# Reshaping a nanobody against archaeal ribonuclease P protein component 4

The starting design is a 124-residue nanobody that sits against archaeal ribonuclease P protein component 4 mainly through CDR2 and the neighbouring framework.

Target sequence: MPNYKKIAKRIAKSRIHYLFERATKTFPENRELANKYVDLARLYAQRVRIKIPKEWKRRICHKCKKFLYPSVNCRIRMQSRKGKGSHVSITCLDCGNVNRYYIKI

Starting design: DVQLVESGGGLVQPGGSLRLSCAASGRTSSTYAMGWFRQAPGKEREFIGAIFEALGFIYYAVSEKGRFTISRDNSKNTLYLQMNSLRPEDTAVYYCAAHKKFVDFEYGGPEFYWGQGTLVTVSS

Predicted complex (target, then binder):
């Protein structure tokens, strides 16, 4: 018999990815709708009790929860260090929060 | 330090689809931004969209109307542009570009790494 928990989590992850992909494609023409897709993805992840994948979680401002879209509502700065990784900061222009990440090479 | 080679251009009917590829070699750093531009005859170069590799961010020009999708194959260092519902006004030379810093990728300056371009013609 197939493992229903494993299948359900795989389906949920696919739906979350879909919502974020819709948000990305929608944001240039309708920012409000894009943020609704992100809100739905967050709600669904909470209800199914799975983590949002890193690549999408980094697209959400930690403070105001709005979708971060480069060159529109956030500013990205990065510094590379020899033998280390990249320090990346994303300033949300909607609320001012600085979201920081360290990316190993 | 990065070489970019586009492929997949050609003649396609209106309403059709086409997938462009950009193969990158010479560097494998995740700090590069990569993206697509196009230039129609007699027009200025136009930004389409980009990926910021360090965070996996994909985004599109504000003027983009959702017909194009950027993706990438992690195992092959290749960036893709899927173009659907093509129209005659999409006829252009399509360029892949890369820059070692993501600051304002849509600027598309001469200091970027540029491919040679691939011609897409949308005609009956």
């Amino acid at each position: 018999m197939p493992n229903y928990k494993k299948i359900a989590k795989r389906i949920a992850k696919s739906r979350i990815h879909y919502l974020f992909e819709r948000a990305t494609k929608t944001f240039p023409e309708n920012r409000e709708l894009a943020n609704k897709y992100v809100d739905l993805a967050r709600l669904y992840a909470q209800r199914v009790r799975i983590k949002i994948p890193k690549e999408w979680k980094r697209r959400i401002c930690h403070k105001c929860k709005k979708f971060l879209y480069p060159s529109v509502n956030c500013r990205i700065r990065m510094q590379s260090r020899k033998g280390k990784g990249s320090h990346v900061s994303i300033t949300c222009l909607d609320c001012g929060n600085v979201n920081r990440y360290y990316i190993k090479i | 330090d990065v070489q970019l080679v586009e492929s997949g251009g050609g003649l396609v009917q209106p309403g059709g689809s086409l997938r462009l590829s950009c193969a990158a070699s010479g560097r494998t750093s995740s700090t590069y931004a990569m993206g697509w531009f196009r230039q129609a005859p007699g027009k200025e170069r136009e930004f389409i969209g980009a990926i910021f590799e360090a965070l996996g961010f994909i985004y599109y020009a504000v003027s983009e109307k959702g017909r194009f999708t950027i993706s990438r194959d992690n195992s092959k260092n290749t960036l893709y542009l899927q173009m659907n519902s093509l129209r005659p006004e999409d006829t252009a030379v399509y360029y892949c570009a890369a820059h070692k810093k993501f600051v304002d990728f849509e600027y598309g300056g001469p200091e970027f790494y540029w491919g040679q371009g691939t011609l897409v013609t949308v005609s009956s």

Numbering is sequential along each chain, not by an antibody scheme. All structures and outcomes here are computed, and none is measured in a laboratory.

In CDR2, binder F52, L55 and F57 cover a hydrophobic patch formed by target strand residues I76, M78, V88, I90 and I103. Binder F57 also reaches target R58, R59 and P70, while binder Y59 rests on target Y69 and P70. The framework meets the target helix carrying T24 and K25. From CDR3, binder F102 touches target I76, and binder E106 hydrogen-bonds to target S71.

Each round modifies the current lead, the best design so far.

## Round 1

What does F57->W/I58->T/V103->D do to the starting design?

Prediction: It scores far below the start, with no reliable placement on the target. Originally, binder F57 lies between target helix and strand residues, binder I58 bonds to target R59 through its backbone, and binder V103 has no steady contact. The loss cannot be assigned to any one change.

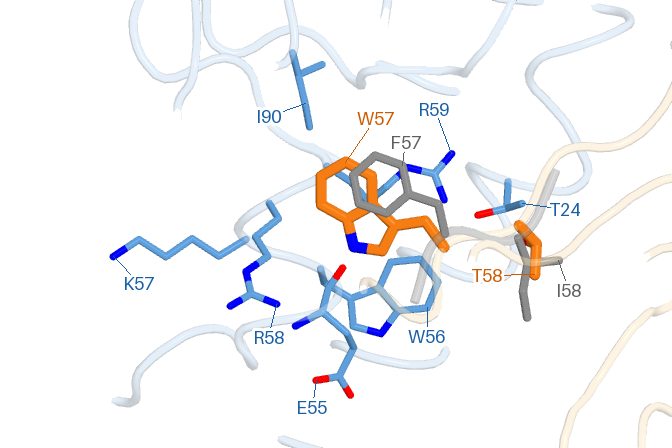
F57->W and I58->T laid onto the earlier pose, with old side chains gray, new ones orange, and target residues, including R58, R59 and I90, blue. Here and below, any dashes link polar atoms that lie close in one sampled model; the discussion ignores those that don't recur across predictions.

## Round 2

How does T31->S/L55->V/E106->L, one change in each CDR, fare?

Prediction: The combination is predicted to be very damaging, and its position becomes uncertain. Valine may fall short of target V88, I90 and I103, which binder L55 reaches. Leucine's side chain also cannot replace the hydrogen bond from binder E106 to target S71.

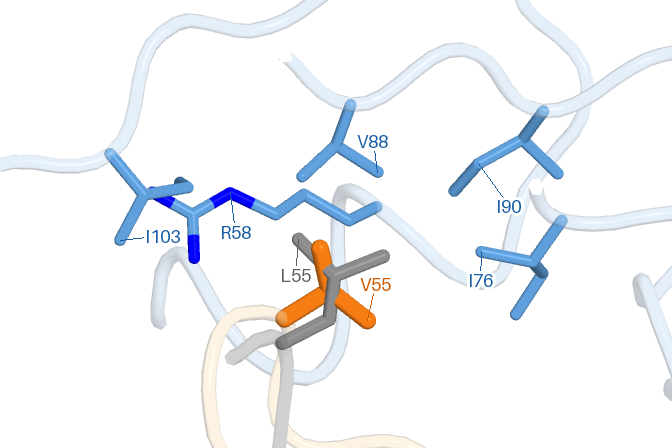
L55->V beside target R58, I76, V88, I90 and I103.

## Round 3

What follows from G56->N/F57->W/E111->D?

Prediction: The variant outperforms the start in silico and becomes the current lead. Binder N56 hydrogen-bonds to target E55, where glycine had no steady contact. The larger ring of binder W57 keeps phenylalanine's partners and adds target L68, although binder L55 loses target I90. Binder D111 makes no steady contact, so the CDR2 changes are the likelier contributors, but neither is isolated.

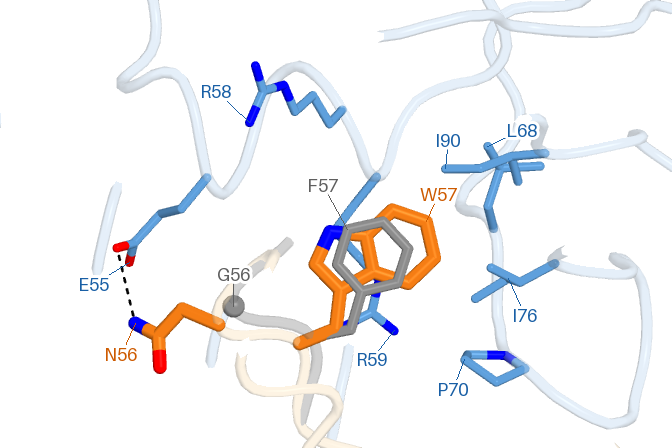
F57->W and G56->N with target E55, R58, R59 and L68.

## Round 4

How does I58->T behave alone in CDR2?

Prediction: It scores below the current lead. The backbone hydrogen bond to target R59 survives the switch to a smaller, polar side chain, and binder L55 even gains target V88. The contacts do not explain the decline.

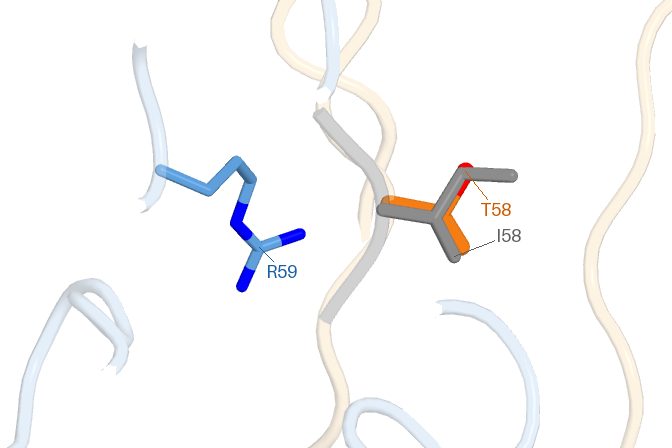
I58->T next to target R59.

## Round 5

What is the effect of A54->V/Y59->L/F102->V?

Prediction: The variant heavily underperforms in silico and has no dependable pose. In the lead, binder A54 only grazes target M78 and I103, binder Y59 lies on target Y69 and P70, and binder F102 on target P70 and I76. Aromatic rings pack well against proline, so removing both may strip the cover from target P70.

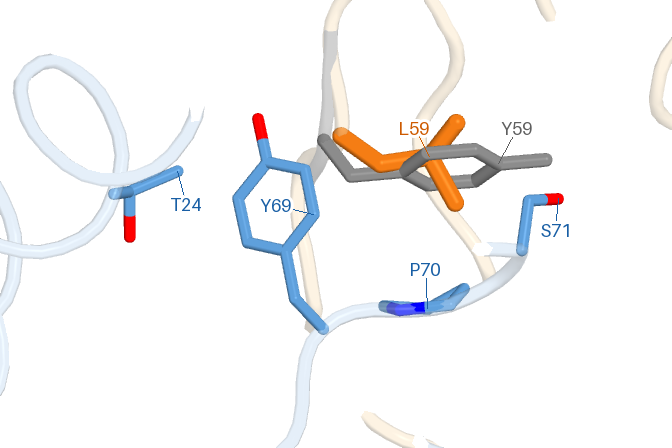
Y59->L overlaid on the earlier pose near target Y69, P70 and S71.

## Round 6

Where does N56->R/W57->D/Y59->L rank?

Prediction: It scores far below the current lead, and the complex cannot be modelled with confidence. All three original residues touch the target. Aspartate at binder position 57 is a plausible culprit, since it would put a small, charged group where a broad ring covers target L68, I76 and I90.

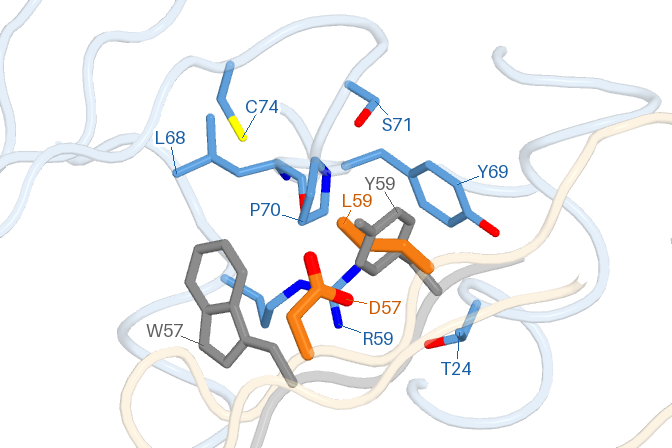
W57->D and Y59->L placed on the earlier pose beside target R59, L68, Y69 and P70.

## Round 7

What happens with F52->S/I58->T/V103->D?

Prediction: This set is predicted to be severely damaging, leaving no trustworthy pose. Small, polar serine probably cannot replace the packing of binder F52 on target I76 and M78. However, I58->T has already proved costly alone, so the blame may be shared.

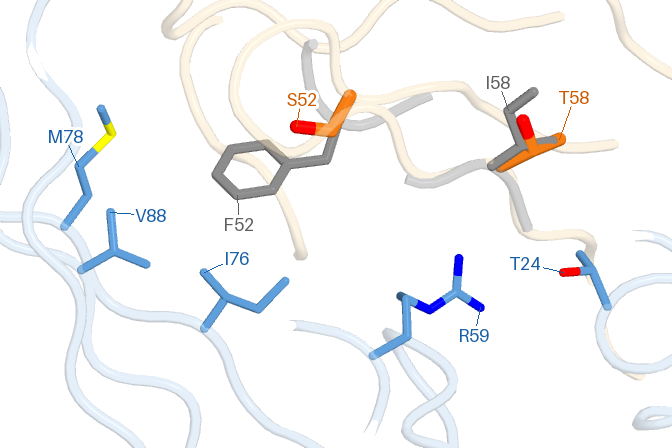
I58->T and F52->S with target R59, I76, M78 and V88.

## Round 8

What does F52->V do by itself?

Prediction: It is predicted to be advantageous and is carried forward. Valine keeps target I76 and gives up target M78. Nearby, binder L55 gains target I76 and V88, and binder W57 gains a hydrogen bond to the backbone of target E55. A smaller side chain that is still hydrophobic may let the rest of CDR2 settle closer.

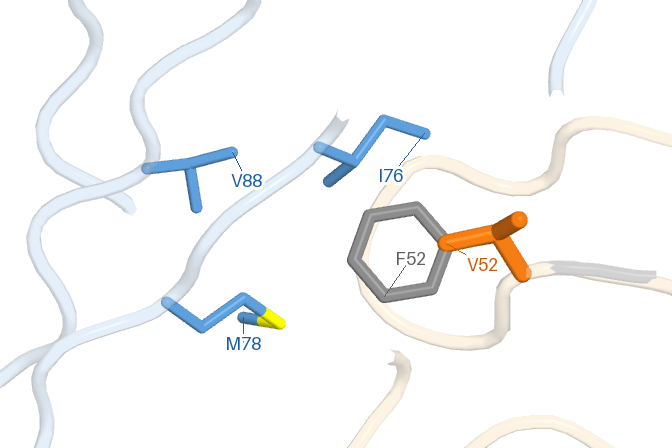
F52->V facing target I76, M78 and V88.

## Round 9

How does V103->D, alone in CDR3, compare with the current lead?

Prediction: It scores above the lead and replaces it. Valine had no steady contact, whereas aspartate brushes target R75 and I76. Elsewhere, binder K65 gains a salt bridge to target E29. A negative charge near arginine plausibly helps, though the direct contact is light.

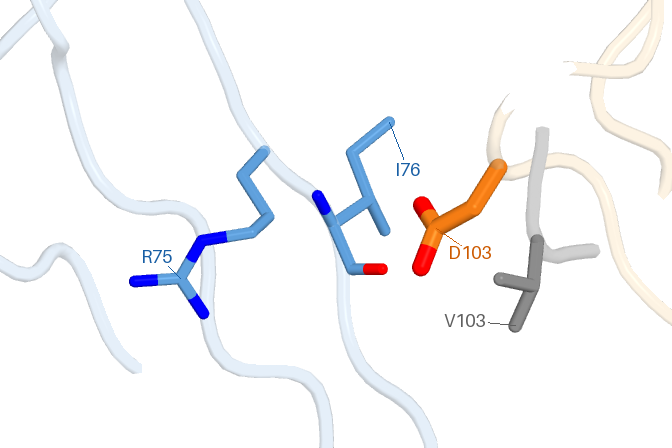
V103->D near target R75 and I76.

## Round 10

What if the same position changes again, by D103->I?

Prediction: The variant underperforms in silico, so aspartate stays. Isoleucine grazes target I76 but loses target R75, and the bridge from binder K65 to target E29 disappears. With the previous round, this suggests that the site prefers a negative charge to a branched hydrocarbon.

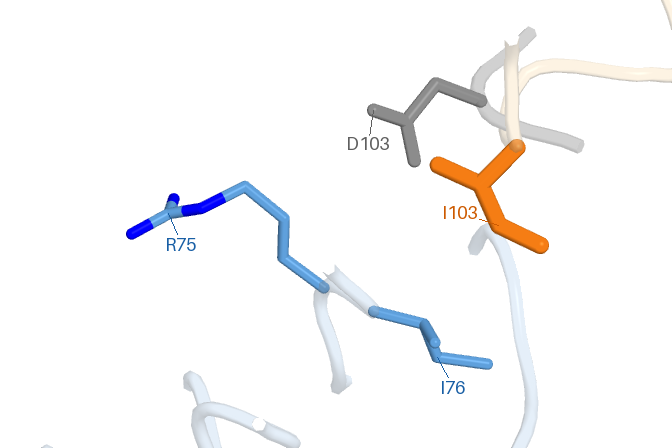
D103->I near target R75 and I76.

## Round 11

What comes of N56->H/W57->N/Y59->F?

Prediction: It scores far below the current lead, with no convincing placement. In the lead, binder N56 and W57 both hydrogen-bond to target E55, and both bonds are put at risk. Asparagine is also probably too small and polar to fill tryptophan's site.

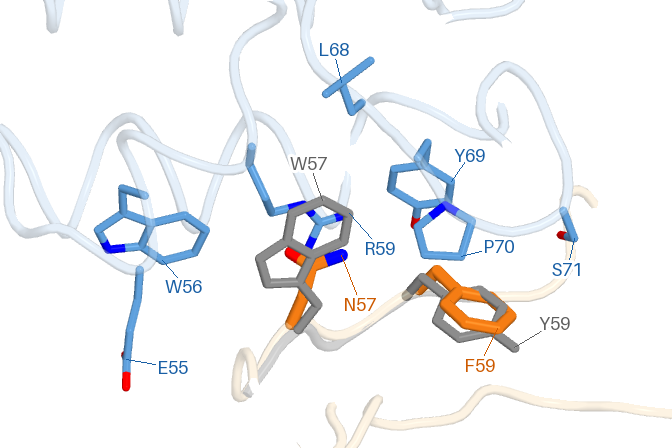
W57->N and Y59->F superimposed on the earlier pose with target E55, L68, Y69 and P70.

## Round 12

What does Y59->F, which removes only a hydroxyl, do alone?

Prediction: The change is predicted to be damaging. The ring still lies on target Y69 and P70, but binder N56 loses its hydrogen bond to target E55. The hydroxyl has no identified bond to the target, so it may act indirectly by helping to position the loop.

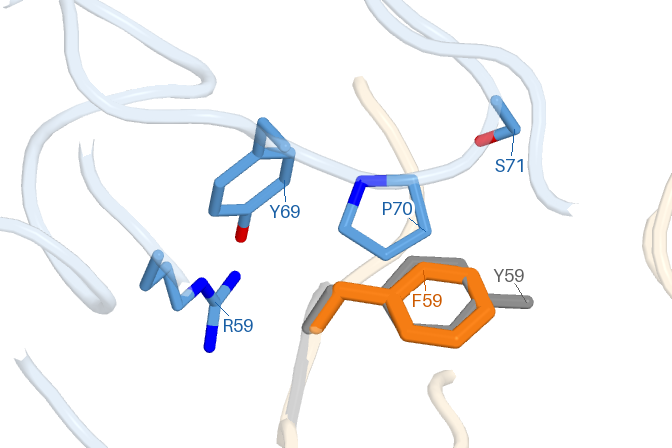
Y59->F beside target R59, Y69, P70 and S71.

## Round 13

How does E53->W/A54->I/F105->L fare?

Prediction: It is predicted to be tolerated, about level with the current lead, and is not carried forward. Binder I54 keeps alanine's contact with target M78 and adds target I103 and I105, while binder L55 loses target I90. The gain and loss may cancel. Binder positions 53 and 105 make no steady contact before or after.

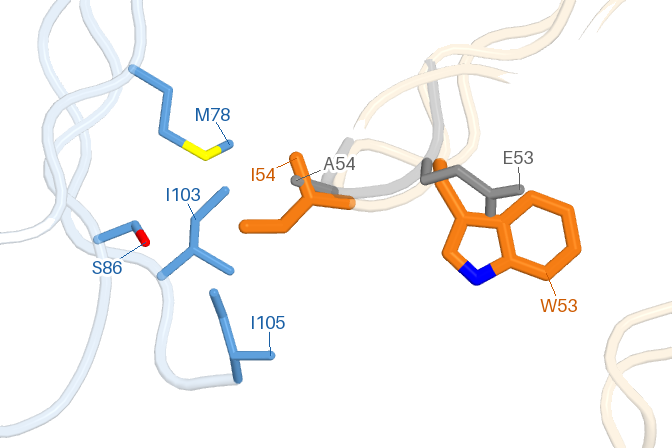
A54->I and E53->W with target M78, S86, I103 and I105.

## Round 14

What is the result of W57->E alone?

Prediction: It drastically underperforms in silico, and no reliable pose remains. Tryptophan spans target R58, R59, L68, P70, I76 and I90. Although the arginines might seem to invite glutamate, the result suggests that broad packing against them and their hydrophobic neighbours matters more than an opposite charge.

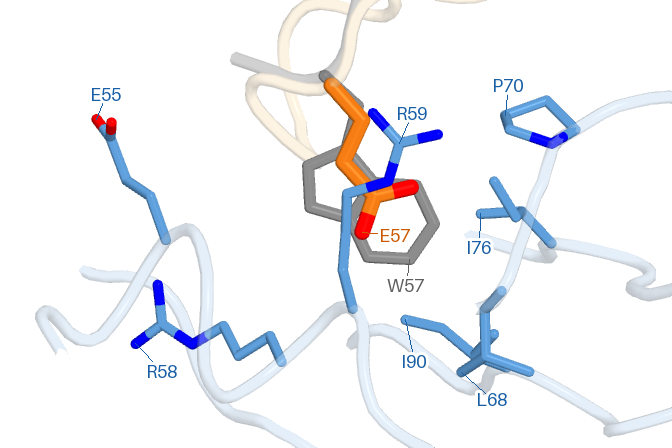
W57->E laid onto the earlier pose among target R58, R59, L68, I76 and I90.

## Round 15

Where does L55->G/N56->D/Y59->L land?

Prediction: It scores far below the current lead, and its placement is unresolved. Glycine removes the side chain touching target I76, V88, I90 and I103. Aspartate may repel target E55, and leucine offers no ring to target Y69 and P70. Any of these could contribute.

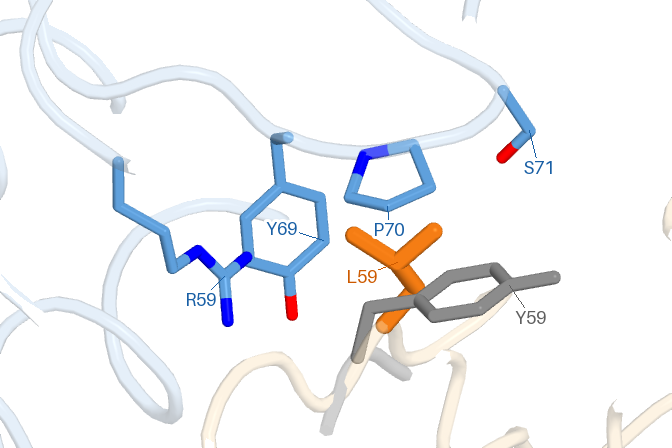
Y59->L set on the earlier pose beside target R59, Y69 and P70.

## Round 16

What follows from L55->Q/W57->Y/D103->G?

Prediction: The combination is predicted to be highly damaging and yields no credible pose. Glutamine would bring a polar group to the target's hydrophobic strands, tyrosine may not reproduce tryptophan's reach or its bond to target E55, and glycine removes the charge near target R75. Their separate costs are unknown.

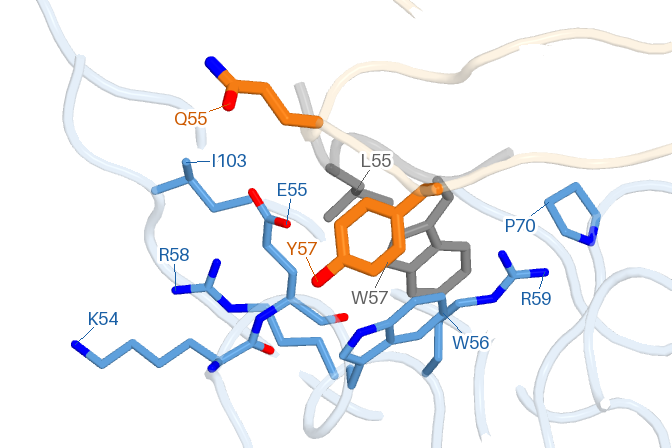
W57->Y and L55->Q overlaid on the earlier pose with target E55, R58, P70 and I103.

## Round 17

What does V52->I/A54->I/I58->T, all in CDR2, produce?

Prediction: It outperforms the current lead in silico and takes its place. Binder I54 extends beyond target M78 to target V88 and I103, while binder I52 keeps target P70 but loses target I76. Binder T58 retains the backbone bond to target R59, and binder D103 now rests against target R75. Fuller coverage of the strands may explain the gain, but no change is isolated, and I58->T was unfavourable alone in an earlier lead.

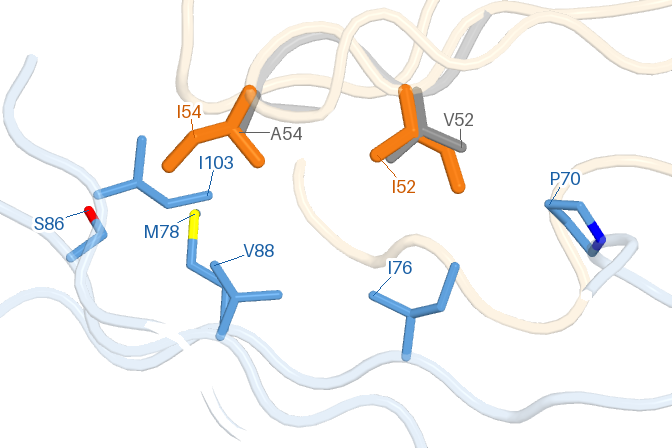
A54->I and V52->I with target P70, I76, M78, V88 and I103.

## The final design

The round 17 design is the best overall and scores far above the start. It carries F52->I/A54->I/G56->N/F57->W/I58->T/V103->D/E111->D.

Final sequence: DVQLVESGGGLVQPGGSLRLSCAASGRTSSTYAMGWFRQAPGKEREFIGAIIEILNWTYYAVSEKGRFTISRDNSKNTLYLQMNSLRPEDTAVYYCAAHKKFDDFEYGGPDFYWGQGTLVTVSS

Its interface is modelled with confidence, and in it binder D103 also forms a salt bridge with target R77 and a hydrogen bond to the backbone of target I76. All three changes from round 1 are present, so a combination that scores poorly in one setting can belong to a better design in another.

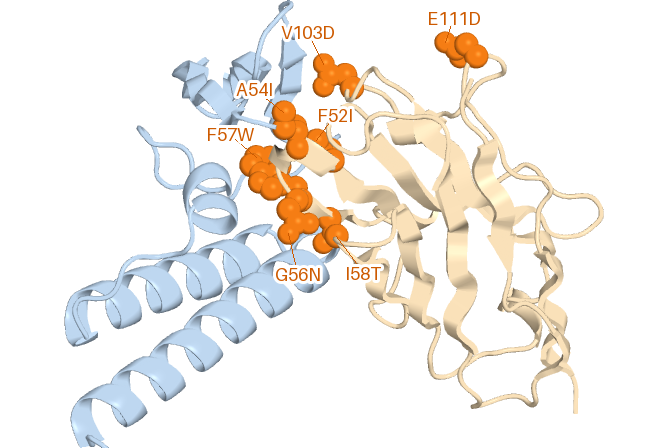
The final complex, with the target pale blue, the binder pale orange, and side chains that differ from the start as orange spheres.

## What this target wants from a binder

The predictions favor an interface carried by CDR2, with tryptophan at binder position 57 between the target's arginines and hydrophobic residues, and tyrosine at 59 against target Y69 and P70. The best designs pair these with asparagine at 56, bonded to target E55, and leucine at 55 on the strands. Position 52 appears to suit a medium-sized aliphatic side chain, and 54 has room for isoleucine.

Outside CDR2, the predictions favor aspartate at binder position 103, near target R75 and R77. The best design also keeps binder F102 on target I76 and the framework contacts with target K25 and E29, though these are not tested separately.

The predictions argue against an acid at binder position 57, loss of the hydroxyl at 59, and a branched hydrophobic residue at 103. Shrinking binder L55 or making it polar, placing serine at 52, and removing the ring at 59 or 102 also look risky, though that evidence comes only from combined changes. Threonine at 58 appears acceptable only with suitable accompanying changes.